Client: The target is a DUF695 domain-containing protein from Pseudomonadota.

Target sequence: MTTRAEALGRIVRTWKDEQRILWSYVPELPSQPARDATPWLTILRWEYDGSAHEGMPTAEANQHMLMLEAALGKIERPEFCVEAYRRIGAGIREFYFYIADRDKFLDEFNNCLAEDPRYPITLKFYKDEEWSELRDLISDFKDVT

Starting minibinder: MSKEDRKLGPYAPVAADVKVERESPDTLVLFINFGGKTAIVRVPASLSLWQIAEAVERAVDELMRQ

Co-folded model of the target and the binder:
Amino acid sequence: MTTRAEALGRIVRTWKDEQRILWSYVPELPSQPARDATPWLTILRWEYDGSAHEGMPTAEANQHMLMLEAALGKIERPEFCVEAYRRIGAGIREFYFYIADRDKFLDEFNNCLAEDPRYPITLKFYKDEEWSELRDLISDFKDVT
Amino acid sequence: MSKEDRKLGPYAPVAADVKVERESPDTLVLFINFGGKTAIVRVPASLSLWQIAEAVERAVDELMRQ
């Protein structure tokens, strides 16, 4: 039984200091109108202790990451908040997505997390009308087989 | 922005294309394409993205041994 097809797209493994890094992204840019609606690159960064698992999170940290992923899923929608890519490894997890409006995003984000534990995360916003961050990622990995 | 993390290390990177279908409320089916070979893997629907990515990594490593 299939309720809908979901594409993870492309998963890439790279290495940094003998620790693996896993990347997940859809290797297509959205249309120009969709990009114009979401001009703010938003980077959510989670630093965790990866020392016991070769750069990967513990089971406990992973449980909290699942809760954060669920919250992000509630605010993702076309022309408001669109995921570009994710990466995890070497003690760092990052979500890259593009949003329409910083203040509205923060309002929804904080509301979604109101009853969640406090996560060790930071957010940074960068104007990126051309979606160059995703474009560069696609280009950097285009020849990996 | 961590562009340094995208630089190639001492080991060659690998990549797979993945499609996901929900088979049941509790089960996802992963269709994994690597190097023209295909693996089909069933995982709990409760897995996080990185746990799914690890399952993909294991499947790719198995395909590489063939």

Consultant: Every structure and binding outcome here is a computational prediction, and none is an assay result.

Client: How does D17L+S48D compare with the starting binder?

Consultant: It is predicted to weaken binding. Binder D17, on the first strand, only grazes target G9 and R10, while binder S48, in a loop, hydrogen-bonds to target N62 and rests against L66. Aspartate may fit that spot less well than a small, neutral serine, but the variant has no reliable bound structure, and neither replacement can be blamed alone.

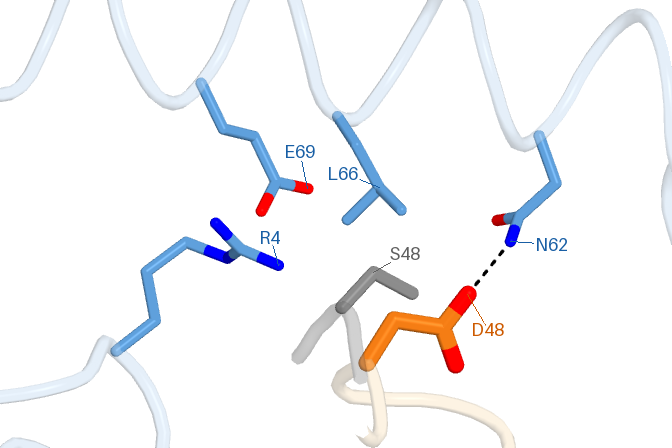
S48D near target R4, N62, L66 and E69, with the old side chain in gray, the new one in orange and target residues in blue. Each close-up shows one of several predicted models, with close polar atoms joined by dashes; a bond that most other predictions lack is treated as absent in the text.

Client: What about R6K+Q51L?

Consultant: Computed binding goes down, and the binder's placement becomes uncertain. Its loop residue R6 forms salt bridges with target E133 and D140 and lies against W23, L137 and F141. Lysine keeps the charge but lacks arginine's broad, flat end. Binder Q51, on the helix, touches target N62, so losing its polar group could also matter.

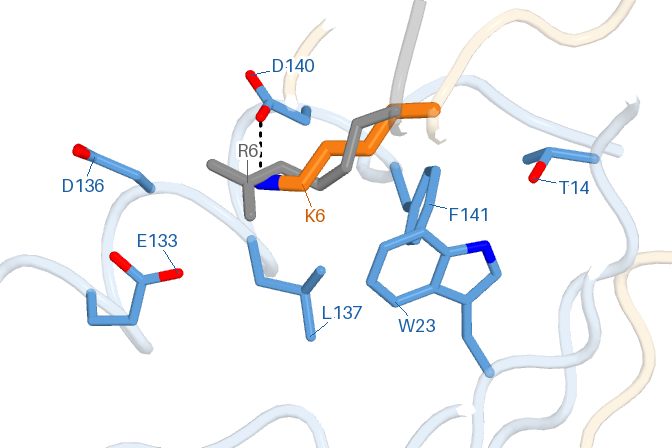
R6K among target W23, E133, L137, D140 and F141.

Client: And V18N, on the first strand?

Consultant: That is predicted to be harmful. Binder V18 pairs its backbone with target G9 and sets its side chain against L8 and I11. No dependable complex emerges with asparagine, but a polar amide is plausibly a poor partner for those hydrophobic residues.

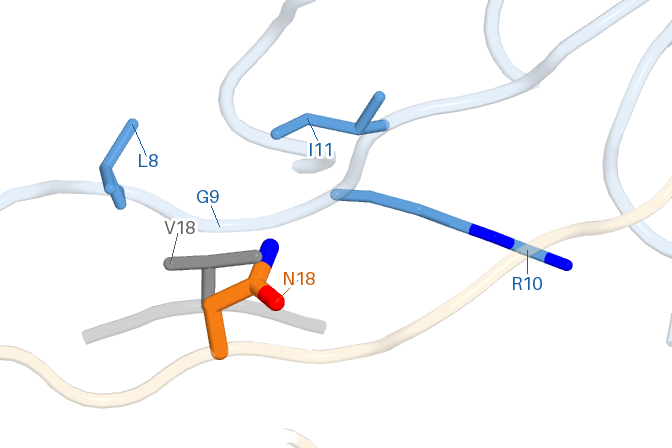
V18N beside target L8, G9, R10 and I11.

Client: What does E57K do on the helix?

Consultant: It is predicted to be strongly deleterious. Binder E57 makes salt bridges with target R13 and R20, and lysine would bring a positive charge next to both arginines. Repulsion is the likely cause, though this is an inference, since the variant cannot be placed with confidence.

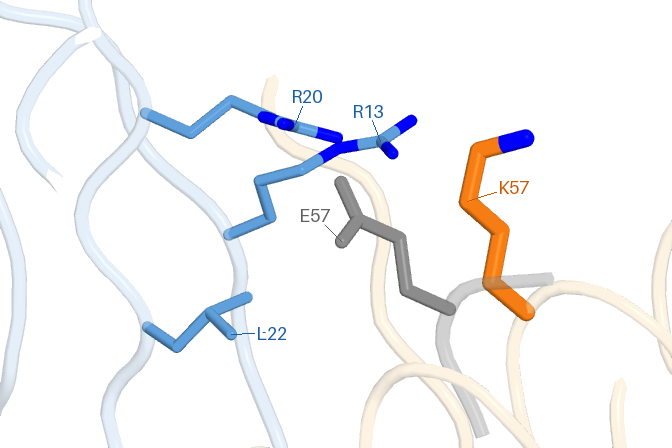
E57K with target R13, R20 and L22.

Client: How does V14P fare?

Consultant: Computed binding goes down sharply, leaving no trustworthy pose. Binder V14, on the first strand, shares a backbone hydrogen bond with target R13. Proline has no amide hydrogen to donate and restricts the backbone's shape, so it probably disrupts the pairing between the strands.

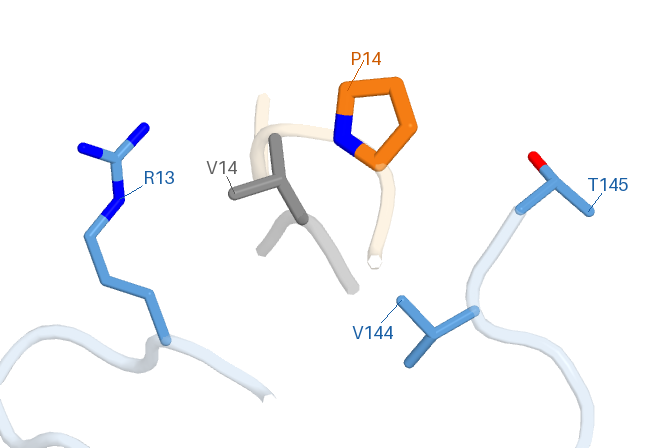
V14P near target R13, V144 and T145.

Client: What happens with G35R, in a loop?

Consultant: It is predicted to be beneficial. Glycine has no lasting contact there, whereas arginine reaches the target's terminal T145, lying against it and hydrogen-bonding to its backbone. That added attachment seems to outweigh some lost packing elsewhere, including binder V18 against target I11. The G35R variant becomes the parent sequence, the one that new variants are built on and compared with.

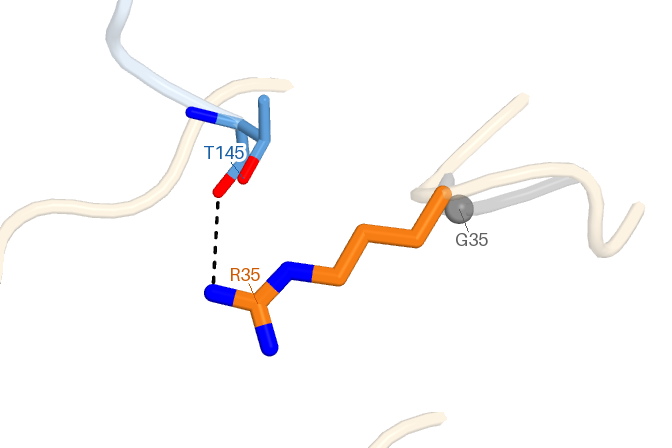
G35R next to target T145.

Client: Does D61E change anything?

Consultant: It is predicted to weaken binding greatly. Binder D61, on the helix, forms a salt bridge with target R13, and so does glutamate. Elsewhere, binder P13 and E57 lose their contacts with target T14 and L22, respectively. The longer side chain may shift the fit, but the contacts do not readily explain so large a drop.

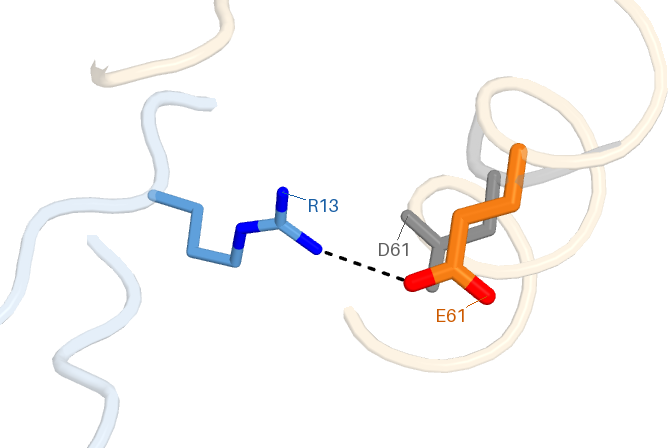
D61E alongside target R13.

Client: And R35A?

Consultant: Computed binding goes down. Alanine is too short to make arginine's hydrogen bond and packing contact with target T145. This supports the idea that G35R helps through the arginine side chain, and that merely replacing a flexible glycine does not give the full benefit. The binder keeps R35.

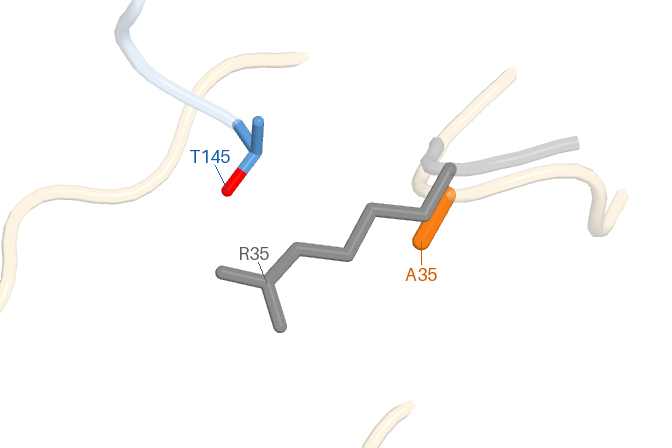
R35A beside target T145.

Client: What is the outcome of M1H+V14Q?

Consultant: The pair is predicted to be very harmful. Binder M1 only brushes target L41 and E133, while V14 meets target R13 through both backbone pairing and packing. Losing a branched, strand-favoring valine is the more obvious suspect, but the replacements come together and there is no credible bound model to inspect.

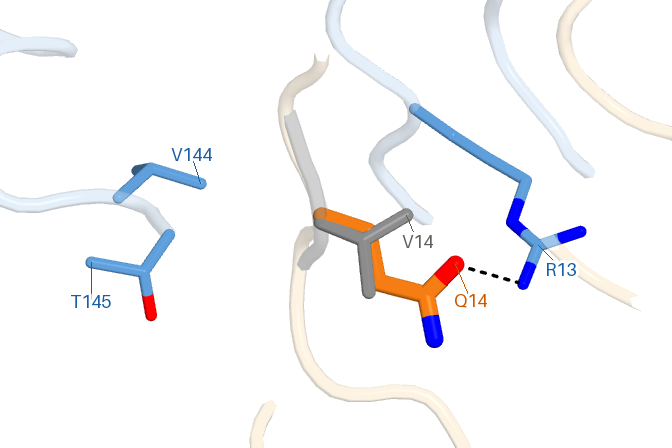
V14Q with target R13, V144 and T145.

Client: How about M1R+A15W?

Consultant: Computed binding falls steeply. Binder A15, on the first strand, sits against target V144 and makes a backbone hydrogen bond with T145. Tryptophan may be too bulky to let the target's tail lie there. The pose is unresolved, however, and the charge added at binder position 1 could contribute.

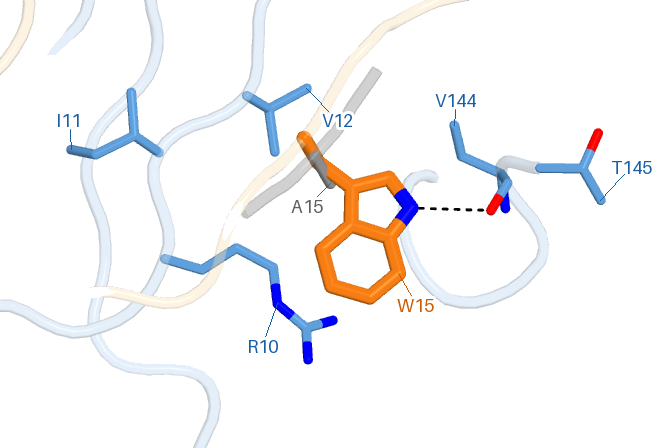
A15W among target R10, I11, V12, V144 and T145.

Client: What comes of E54D+M64L, both on the helix?

Consultant: This variant is predicted to be highly deleterious. In the parent sequence, E54 only skims target R20 and L22, and M64 skims target R13. The new D54 gains a salt bridge with R20, while L64 has no stable contact. Binder W50 and E57 both lose their packing against target L22, which may cost more than the salt bridge returns.

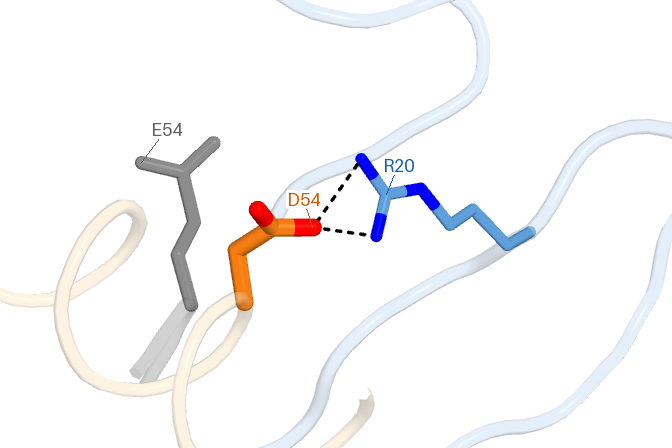
E54D next to target R20.

Client: And L8K, in the binder's opening loop?

Consultant: It is predicted to be helpful, and it joins G35R in the parent sequence. Neither leucine nor lysine holds a steady contact with the target, so any explanation is indirect. Binder S2 and Y11 gain hydrogen bonds to target Y96 and E18, respectively, suggesting that the loop settles differently with a polar residue here.

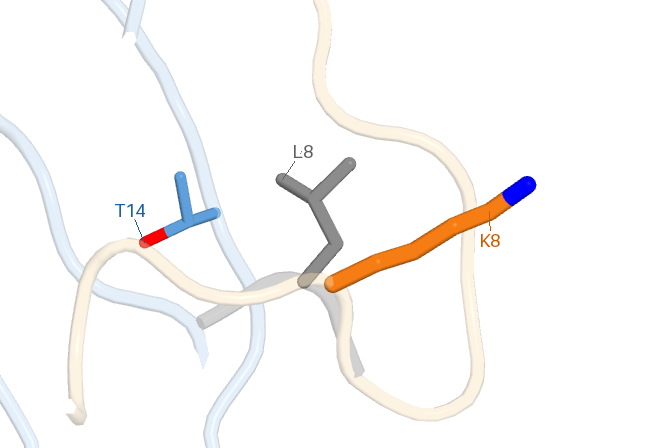
L8K near target T14.

Client: What does Q51G do?

Consultant: It is predicted to be neutral. Glycine gives up the glutamine's contact with target N62, and neighboring binder W50 loses its hold on N62 too. Those contacts appear dispensable in this setting. With nothing gained, the parent sequence retains Q51.

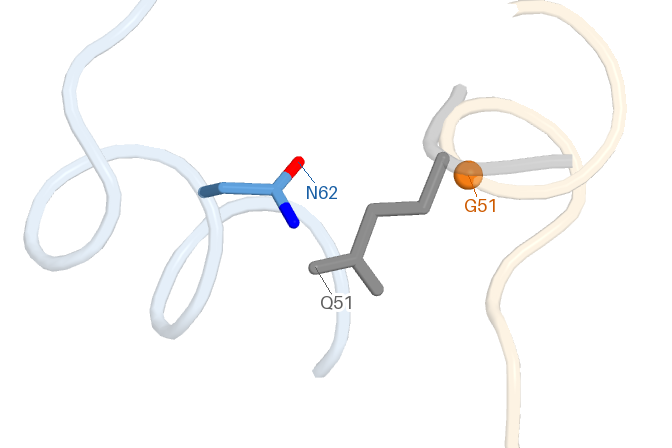
Q51G beside target N62.

Client: How does P13D+V20L turn out?

Consultant: Computed binding goes down a long way. Binder P13 rests on target T14 and V144, whereas aspartate bonds to R13, by backbone and salt bridge, and to W15. Binder L20 keeps valine's contact with target E6 and adds a backbone bond there and packing against L8. Meanwhile, binder Y11 lets go of target E18. Losing proline's rigidity may unsettle the loop, but the contacts alone hardly account for the result.

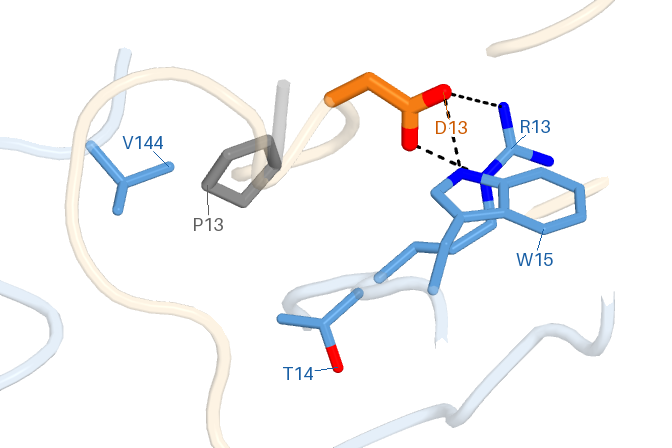
P13D with target R13, T14, W15 and V144.

Client: What about V14D?

Consultant: It is predicted to weaken binding. The backbone bond to target R13 survives, and valine's packing against that arginine is exchanged for a salt bridge. Aspartate favors strands less than valine does and is costly to draw out of water. Together with the proline and glutamine variants, this suggests that binder position 14 suits a nonpolar strand former.

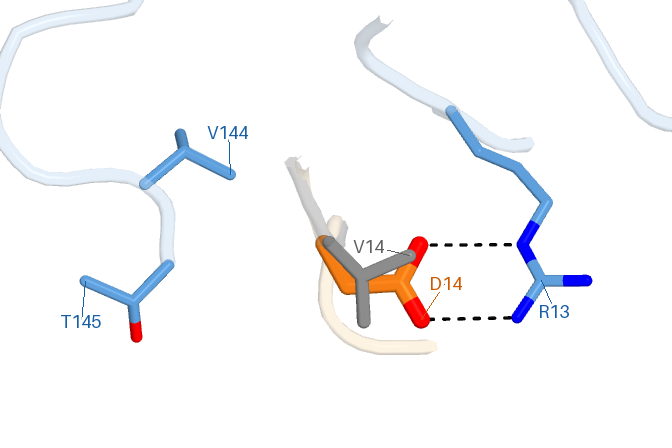
V14D near target R13, V144 and T145.

Client: And L49S, at the start of the helix?

Consultant: Computed binding goes up. Binder L49 leans on target R86 and hydrogen-bonds through its backbone to E69. Serine preserves both interactions and adds hydrogen bonds to target E69, R86 and R93. A small hydroxyl seems to suit this charged patch better than a hydrocarbon side chain does. L49S is carried forward.

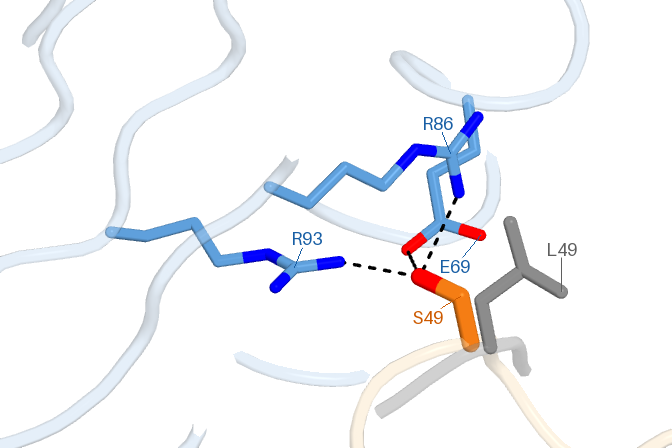
L49S among target E69, R86 and R93.

Client: What is the effect of D5F+K8L?

Consultant: It is predicted to be harmless, though no improvement, so the parent sequence stands. Binder D5 has salt bridges with target K16 and R87 and contacts with T14 and W23. Phenylalanine trades these for packing against target F141. K8L restores the original leucine, giving up a faint touch on target W15. The loop may have alternative ways to sit, or the two replacements may offset each other.

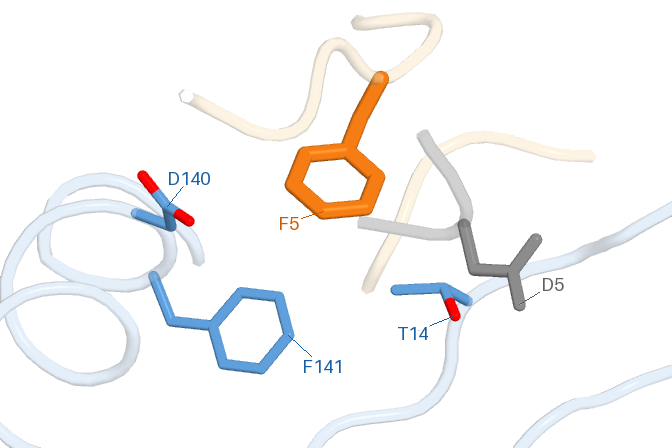
D5F near target T14, D140 and F141, with the old binder superimposed on the new pose.

Client: Does E21R matter?

Consultant: Computed binding is essentially unchanged, and the replacement is not kept. Binder E21, on the first strand, scarcely reaches target R4, and arginine likewise only grazes A5 and E6. Reversing the charge probably matters little because this position lies at the rim of the interface.

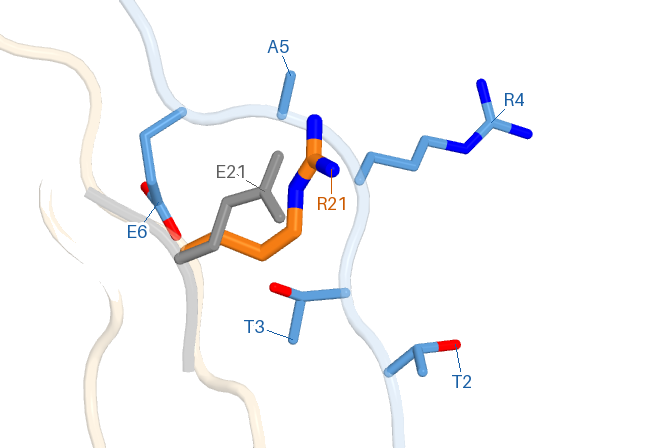
E21R alongside target T2, T3, R4, A5 and E6.

Client: How does W50F+E57M do?

Consultant: It is predicted to strengthen binding, and both replacements are kept. Like tryptophan, binder F50 lies against target P57 and I88, but it exchanges the hydrogen bond and packing at N62 for contacts with L22 and M56. Binder M57 gives up glutamate's salt bridges with target R13 and R20 and lies along I11, V12 and R13. Better hydrophobic packing is a plausible reason, although neither replacement is assessed alone. The salt bridges seem replaceable, which fits repulsion as the trouble with E57K.

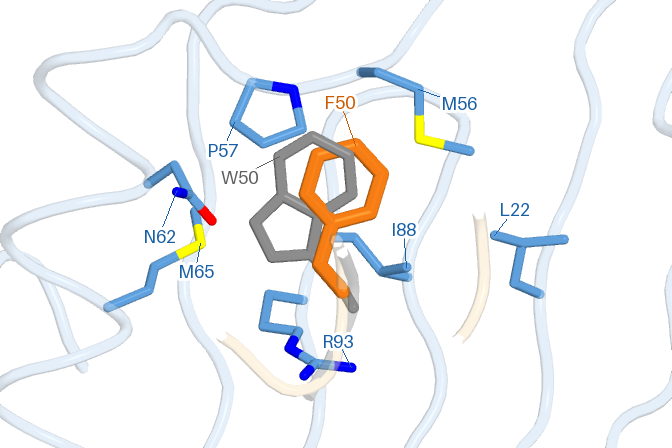
W50F among target L22, M56, P57, N62 and I88.

Client: Which design is best overall?

Consultant: The one carrying L8K+G35R+L49S+W50F+E57M. Its predicted binding is far better than that of the starting binder, and its interface is modelled with confidence.

Its sequence: MSKEDRKKGPYAPVAADVKVERESPDTLVLFINFRGKTAIVRVPASLSSFQIAEAVMRAVDELMRQ

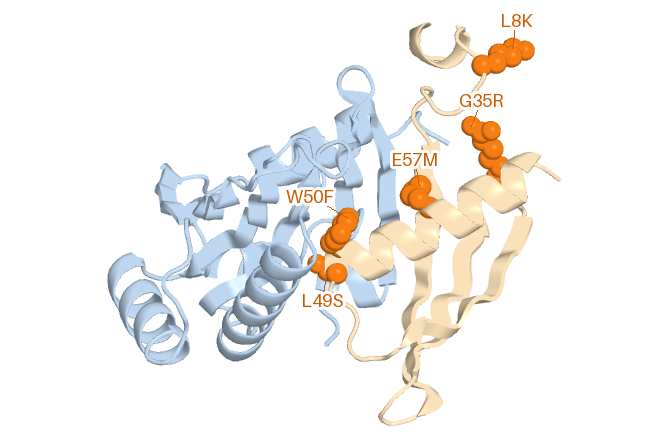
The whole final complex, with the target in pale blue, the binder in pale orange and side chains that differ from the start as orange spheres.

Client: So what does this target want from a binder?

Consultant: The predictions favor a strand and a helix working together. On the strand, binder V14, A16 and V18 pair their backbones with target R13, I11 and G9. Valine is preferred at 14 and 18 over the alternatives tried. Keeping binder P13 and a small A15 beside target V144 also looks prudent, though that evidence comes from paired replacements.

On the helix, the predictions favor a small hydrogen-bonding residue at 49, facing target E69, R86 and R93. They also favor the combination of phenylalanine at 50, against target L22, M56, P57 and I88, and methionine at 57, along target I11 to R13. The acids are best left at their present lengths, with binder D61 meeting target R13 and, less certainly, binder E54 meeting target R20. In the binder's loops, arginine at 35 reaches the target's tail, and lysine at 8 seems to help indirectly. Positions 21 and 51 show some tolerance.

The predictions argue against proline or polar side chains at binder position 14, asparagine at 18, a positive charge at 57 and probably bulk at 15. An extra salt bridge is not enough to justify a replacement, since several variants gain one while their computed binding goes down.